# A nanobody against a polyhydroxyalkanoic acid system protein

The target is a polyhydroxyalkanoic acid system protein from Caulobacteraceae, and the sequence shown may be one domain of it. Its site is mostly helical, with methionines, leucines and isoleucines lying among glutamines and basic residues.

Target sequence: MSKPITITIPHKLGAAEARRRIESGFAQLASQIPGGSADQVQQTWNGDTLTFSAVAMGQTISGTLDVLGDLVKLDIVLPGMLGMIAGKIRDQLQKRGQLLLENK

Starting nanobody (VHH): EVQLVESGGGVVQPGGSLRLSCAASGFTFDDYFDYWYRQAAGIERELIASISDDGTTEYVDSVKGRFTISRDNSENTMYLQMNSLRAEDTGLYYCARLELDTNTNGPGFIFLKVYWGQGTLVTVSS

Computed backbone of the complex, before any changes:
Amino acid sequence: MSKPITITIPHKLGAAEARRRIESGFAQLASQIPGGSADQVQQTWNGDTLTFSAVAMGQTISGTLDVLGDLVKLDIVLPGMLGMIAGKIRDQLQKRGQLLLENK
Amino acid sequence: EVQLVESGGGVVQPGGSLRLSCAASGFTFDDYFDYWYRQAAGIERELIASISDDGTTEYVDSVKGRFTISRDNSENTMYLQMNSLRAEDTGLYYCARLELDTNTNGPGFIFLKVYWGQGTLVTVSS
């Protein structure tokens, strides 16, 4: 029923800067959840690991994001209905994450 | 304007059949996934069927073998064929479309958009 996605994004920012950019990008995502509201987004940082959940289209998305010195690892569990598009979601997250973490 | 409009609901006896349609207009992206939801009185809206961009389908157990989702991309219309209807199938049926927004405006994570139709009522009564 659920489909997991793992995304790894290399970067040259170091953990502190990568985390800062991730926090900014996640705040943007939380304000614009498809089929849900910002009130249905939960997030907790424990060290450089973010644990999150959100409701989209009446279904819960959850996961973790680990920020390391040279990469960011994102693990997401998609509910069955969103699992059908997991490959396309993975591709978009990879692309947008790479853009977010570029040294510019 | 982006729009999803359902039709085909009505009153039918148990064991009967209905075919619902969902006409889509105003969409510009190629990467979309279509869904049927239903909502019985006093219950939250539930997913019942889905169809991916490549035509792969999934169903909840309660409708497997009785309902068939399909899509005619040349007419921008999705369908739900409902056979062997039961009283518990009574409810308001909604189509929904999840669209991937491939436009990148910088480092953002907003790439999924969901659209809902207004619903069409299906009543199964003897």

All structures and outcomes here are model predictions, and experiments might show something different. Numbering is sequential along each chain, with no antibody scheme applied. Substitutions are always in the binder, and each trial is compared with the current lead, the best design up to that point.

## CDR3 beside the target's basic residues

Trial 1 makes T56→D + L100→I. In CDR2, T56 grazes target M84, while L100 in CDR3 rests against target K88. Predicted binding is improved, and the variant becomes the current lead.

Both new residues keep those contacts. Elsewhere, binder F33 gains target M84 and binder F109 forms a backbone hydrogen bond to target Q28, while binder Y35 and I110 lose target M81 and Q28, respectively. The benefit may be indirect, and neither substitution can be credited alone.

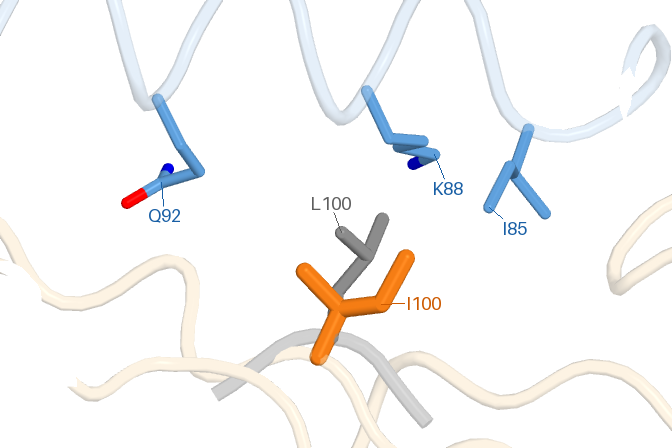
L100→I beside target I85, K88 and Q92, with the old side chain gray, the new one orange and target residues blue. Dashes in these pictures mark polar contacts in a single prediction; the text goes by what most predictions agree on, which may be fewer bonds.

Trial 2 makes G108→E in CDR3, where the glycine backbone hydrogen-bonds to target R96. Predicted binding is essentially unchanged, so the current lead stays. Glutamate keeps the bond but forms no salt bridge, which suggests that the backbone is what matters in this contact.

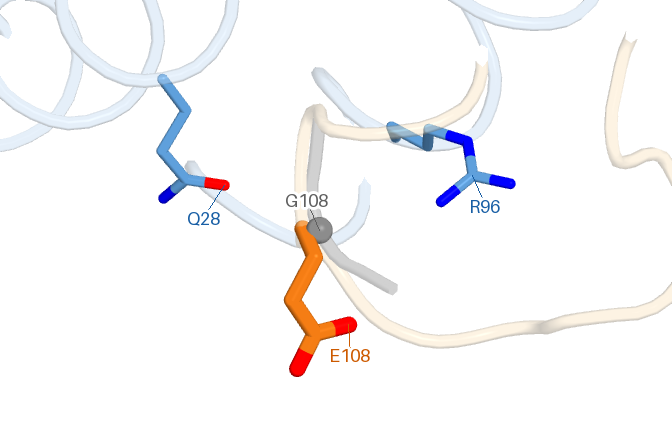
G108→E with target Q28 and R96.

Trial 3 combines Y35→K + S52→G + D101→R + I110→L. Binder Y35, S52 and I110 touch target M57, M84 and Q32, respectively, and the backbone of binder D101 bonds to target R96. The variant underperforms badly in silico and is dropped. It cannot be placed reliably on the target, so contacts offer no explanation, though adding positive charges near a basic site is a plausible liability.

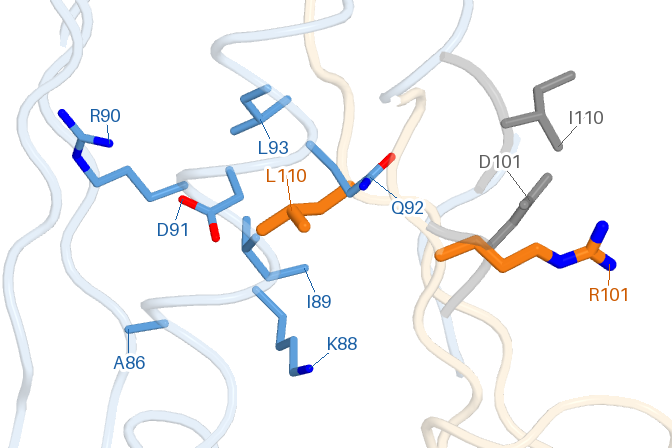
I110→L and D101→R, laid onto the earlier design's pose, with target K88, I89, Q92 and L93 among the residues drawn.

## CDR1 and CDR2 at the methionine patch

Trial 4 tests Y35→F alone, removing the hydroxyl from a CDR1 ring that lies on target M57. The variant is expected to be a stronger binder and takes over as the current lead.

F35 keeps target M57 and adds target L82. Binder S50 now hydrogen-bonds to the backbone of target M81, and framework V60 also touches that methionine. A hydroxyl is costly to bury without a partner, so the plain ring probably settles more easily into this nonpolar patch.

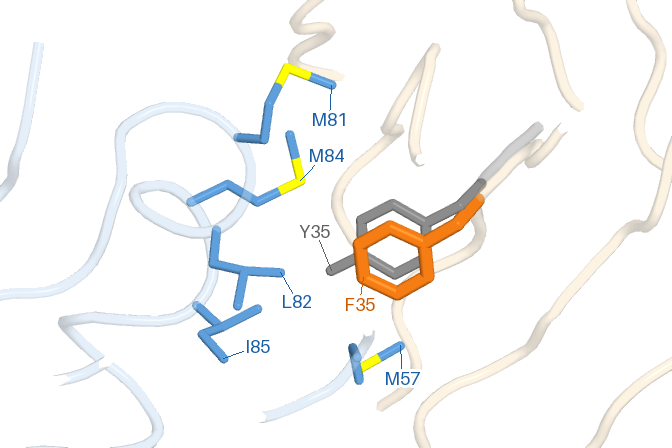
Y35→F among target M57, M81, L82, M84 and I85.

Trial 5 makes F35→Y + E58→Q. F35 sits against target M57 and L82, and E58 in CDR2 against target M81. Predicted binding is sharply reduced, and neither change is kept.

Q58 touches target M81 and M84, and CDR3 gains backbone bonds to target Q32. However, Y35 loses target L82, binder S50 and V60 lose their links to target M81, and binder P107 leaves target L100. Restoring the hydroxyl likely explains part of the drop, and Q58 may add to it.

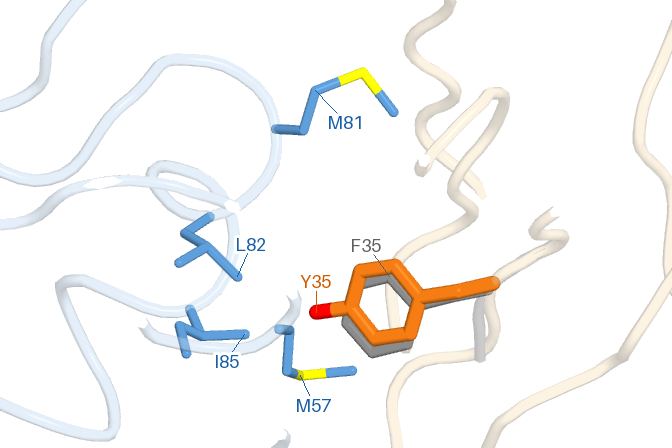
F35→Y with target M57, M81, L82 and I85.

Trial 6 puts S52→D + E58→R into CDR2, at residues touching target M84 and M81, respectively. The pair underperforms the current lead in silico. Both contacts persist and R58 also reaches target G83 and M84, but binder F109 and F111 lose packing against target Q28 and L29. The altered charges may shift the nanobody at the expense of CDR3.

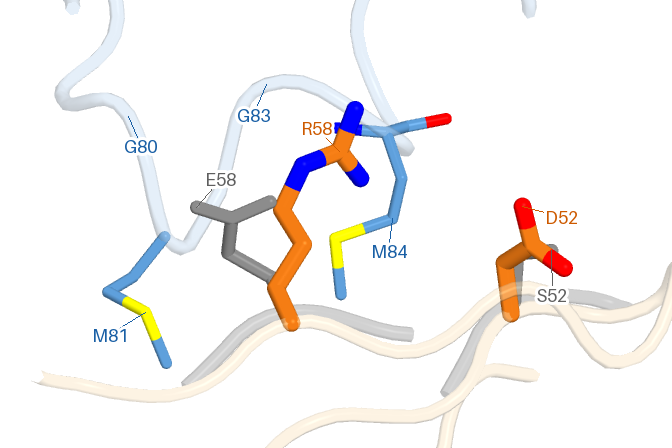
E58→R and S52→D beside target G80, M81, G83 and M84.

## The CDR3 tip along the helices

Trial 7 makes T104→D + G106→T + G108→S + I110→N. T104 rests on target K95, G106 brushes target L99, the G108 backbone bonds to target R96, and I110 touches target Q32. The variant outperforms the current lead in silico, and all four substitutions carry forward.

D104 forms a salt bridge with target R96 and a backbone hydrogen bond to target K95. T106 makes only glancing contact, while S108 and N110 keep their predecessors' partners. The new charge pair is the likeliest reason for the gain, although it is not tested alone.

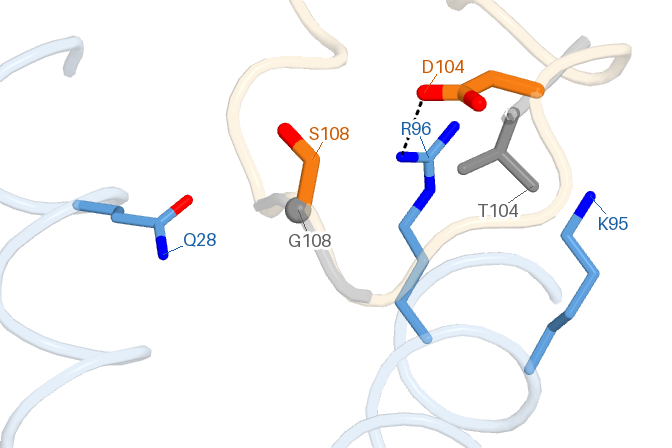
T104→D and G108→S with target Q28, K95 and R96.

Trial 8 combines I51→M + E58→W + S108→D + F109→W. I51 grazes target M84, E58 touches target M81, and S108 bonds to target R96. F109 nestles among target G25, Q28, L29, L93, R96 and L100. The result is expected to be a weaker binder and is set aside.

D108 gains a salt bridge to target R96, and W109 reaches new partners, including target I22, F26 and L65. W58 stays on target M81, but M51 has no stable contact, binder F35 loses target L82, and binder S50 loses target M81 and M84. The larger rings may unsettle the fit at the methionine patch.

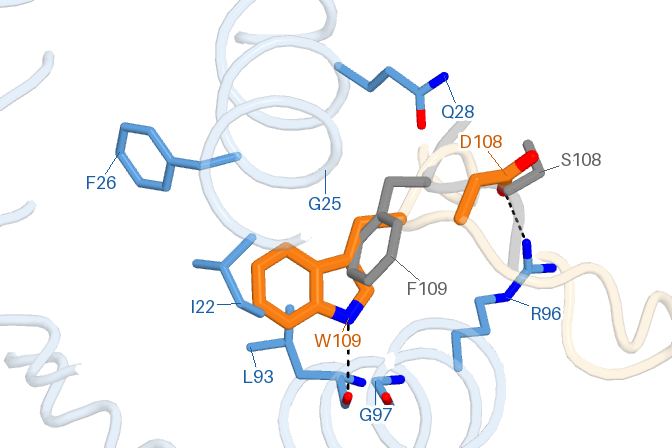
F109→W and S108→D among target I22, G25, F26, Q28, L93, R96 and G97.

## CDR1 rings and polar CDR3 contacts

Trial 9 makes F35→Y + D54→G + E58→A + T102→D. In the current lead, F35 touches target M57, L82 and M84, D54 has no stable partner, and E58 meets target M81. T102 lies on target Q92, with a backbone bond to target K95. Predicted binding is reduced, so the current lead stands.

Y35 loses target M84, A58 only brushes the patch, and D102 keeps its backbone bond but leaves target Q92. Binder S50 also loses its bond to target M81. Thinner packing in both regions may be responsible.

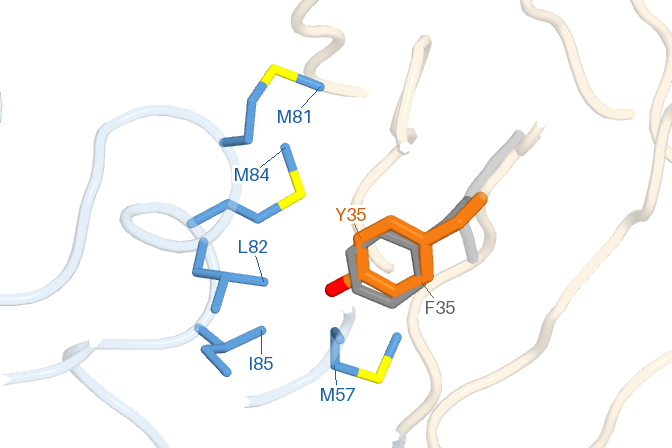
F35→Y among target M57, M81, L82, M84 and I85.

Trial 10 applies just F35→Y + T102→D, at the same contacts with the methionine patch and target Q92 and K95. This variant is expected to be a much weaker binder than the current lead.

Y35 retains only target M57, D102 again leaves target Q92, and binder S50 and V60 lose their links to target M81. Each return to tyrosine costs the S50 bond, which points to the hydroxyl. The two additional substitutions in trial 9 apparently soften the loss.

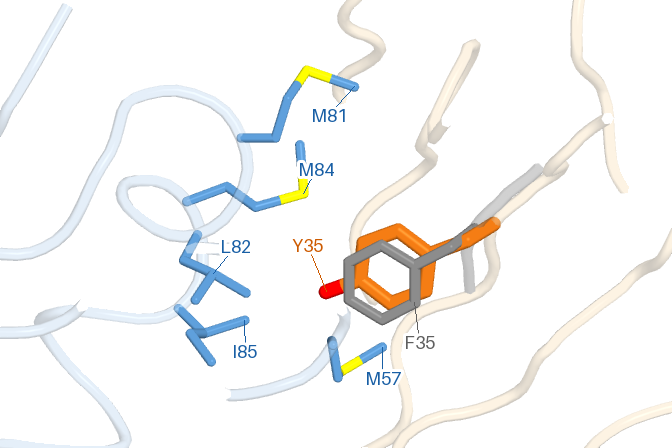
F35→Y shown against target M57, M81, L82, M84 and I85.

Trial 11 pairs F33→V + D104→E. F33 in CDR1 spans target M84, I85 and K88, while D104 engages target K95 and R96. The variant underperforms in silico and is not kept.

V33 reaches only target I85, and E104 merely skims target Q92 and R96, without the salt bridge. Binder F35 and S50 also lose contacts. Either the missing ring or the longer acid could be responsible, since keeping a charge does not preserve its geometry.

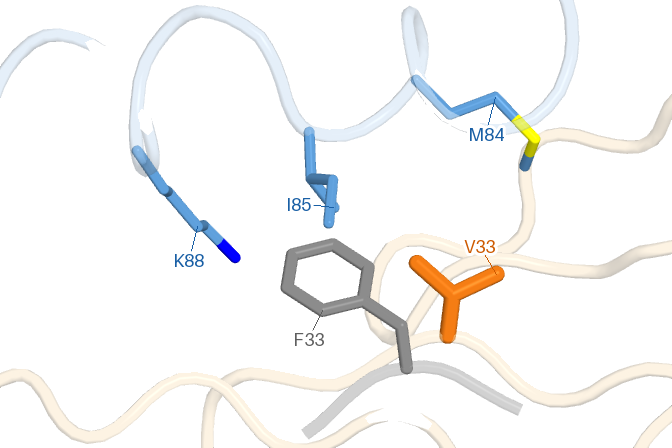
F33→V beside target M84, I85 and K88.

## The flanks of CDR3 and the interface rim

Trial 12 makes D31→H + S50→D + D56→E + L112→N. D31 forms a salt bridge with target K88, S50 contacts target M81 and M84, D56 has no stable partner, and L112 lies against target P34 and I89. Predicted binding is greatly reduced, and the variant is dropped. No reliable complex emerges to explain why, but removing a charge pair and placing polar groups against nonpolar surfaces could both contribute.

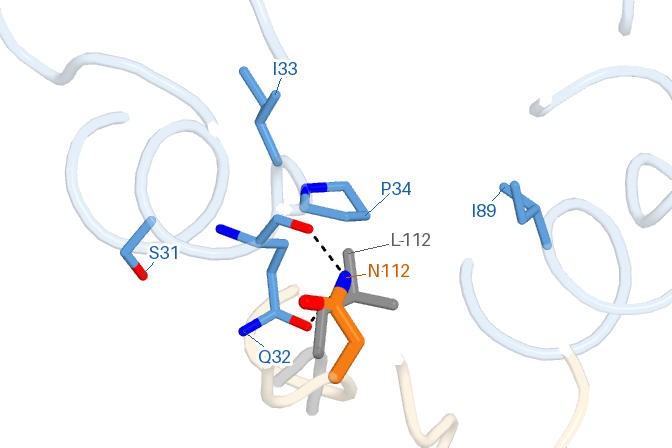
L112→N with target S31, Q32, I33, P34 and I89.

Trial 13 tests Y59→I + P107→W. Y59 in CDR2 grazes target M81, and P107 in CDR3 rests on target L99 and L100. The variant performs about as well in silico as the current lead, which is retained. Both replacements keep the same partners, although binder S52 leaves target M84. These positions seem to have room for quite different shapes.

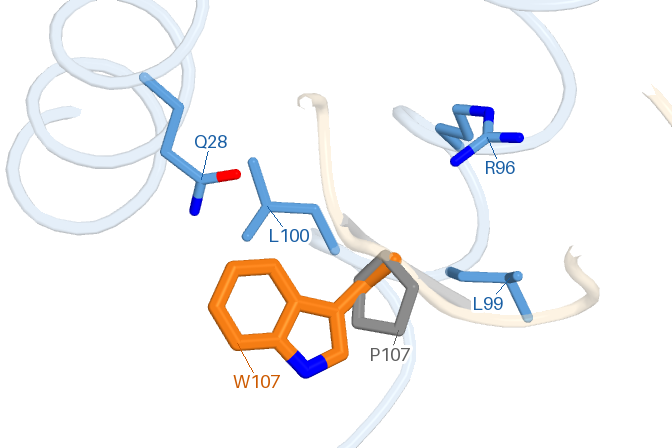
P107→W near target Q28, R96, L99 and L100.

Trial 14 makes the single substitution L112→Y, at the CDR3 contact with target P34 and I89. Predicted binding is reduced, so leucine stays. Tyrosine gives up both partners for target Q32, while binder F111 picks up target I89. The larger, more polar ring probably fits poorly in the space that leucine fills.

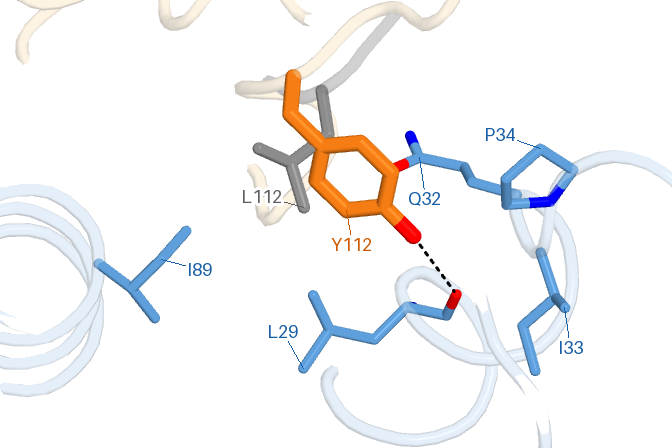
L112→Y among target L29, Q32, I33, P34 and I89.

Trial 15 combines D31→K + L98→Y + N110→S + F111→V. D31 pairs with target K88, L98 touches target P34 and I85, N110 meets target Q32, and F111 lies along target Q92, L93 and R96. The variant underperforms the current lead by a wide margin in silico.

K31 puts a positive charge close to target K88, and Y98 moves to target M57. S110 makes a backbone bond to target R96, and V111 keeps its partners with a smaller side chain. Repulsion is a likely cause, though it cannot be separated from the packing changes.

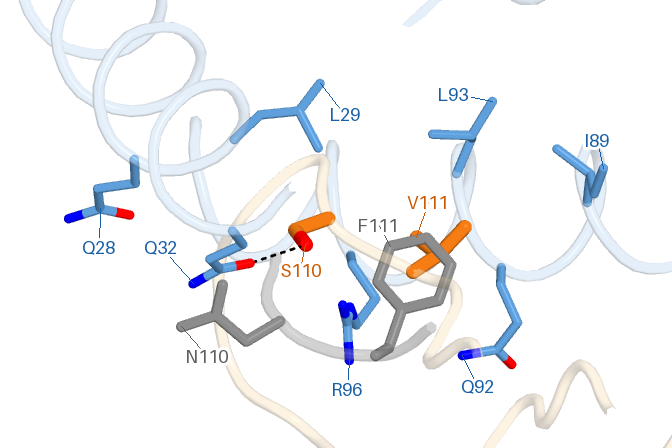
F111→V and N110→S with target Q28, L29, Q32, I89, Q92, L93 and R96.

Trial 16 makes S108→T, where the serine backbone bonds to target R96. Predicted binding is about the same, and serine is retained. Threonine adds a side-chain hydrogen bond to target R96, while binder N110 loses target Q32. These effects may cancel, or the new bond may be worth little in competition with water.

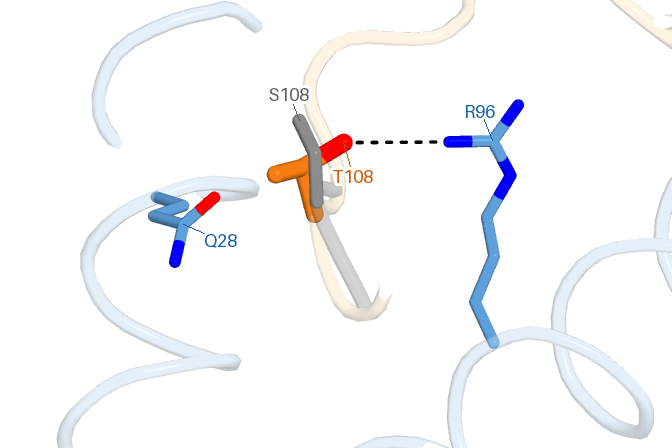
S108→T beside target Q28 and R96.

## The whole interface

The best design overall comes from trial 7 and carries Y35→F + T56→D + L100→I + T104→D + G106→T + G108→S + I110→N. It is expected to be a much stronger binder than the starting nanobody.

Final sequence: EVQLVESGGGVVQPGGSLRLSCAASGFTFDDYFDFWYRQAAGIERELIASISDDGDTEYVDSVKGRFTISRDNSENTMYLQMNSLRAEDTGLYYCARLEIDTNDNTPSFNFLKVYWGQGTLVTVSS

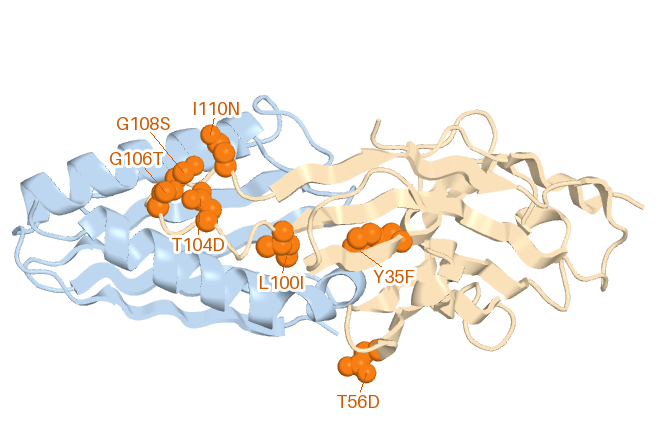
The final complex, with the target pale blue, the binder pale orange and side chains that differ from the start as orange spheres.

The predictions favor a binder that covers the target's methionine patch with nonpolar rings. The clearest case is phenylalanine at binder position 35, accompanied by F33 and a small hydrogen-bond donor, S50. In CDR3, leucine at 112 is favored over tyrosine against target P34 and I89. Binder L98, F109 and F111 supply further hydrophobic packing, though they are varied only in combination.

Around this core, the predictions favor well-placed acids: binder D31 and D53 facing target K88, and binder D104 facing target R96. Binder position 108 works through its backbone and tolerates several side chains, and positions 59 and 107 also appear permissive.

The binder changes to avoid are a hydroxyl on the ring at 35, polar replacements at 112 and, on evidence from combined substitutions, positive charge near the target's basic residues. Extra contacts alone do not ensure better predicted binding, particularly when the fit at the methionine patch loosens in exchange.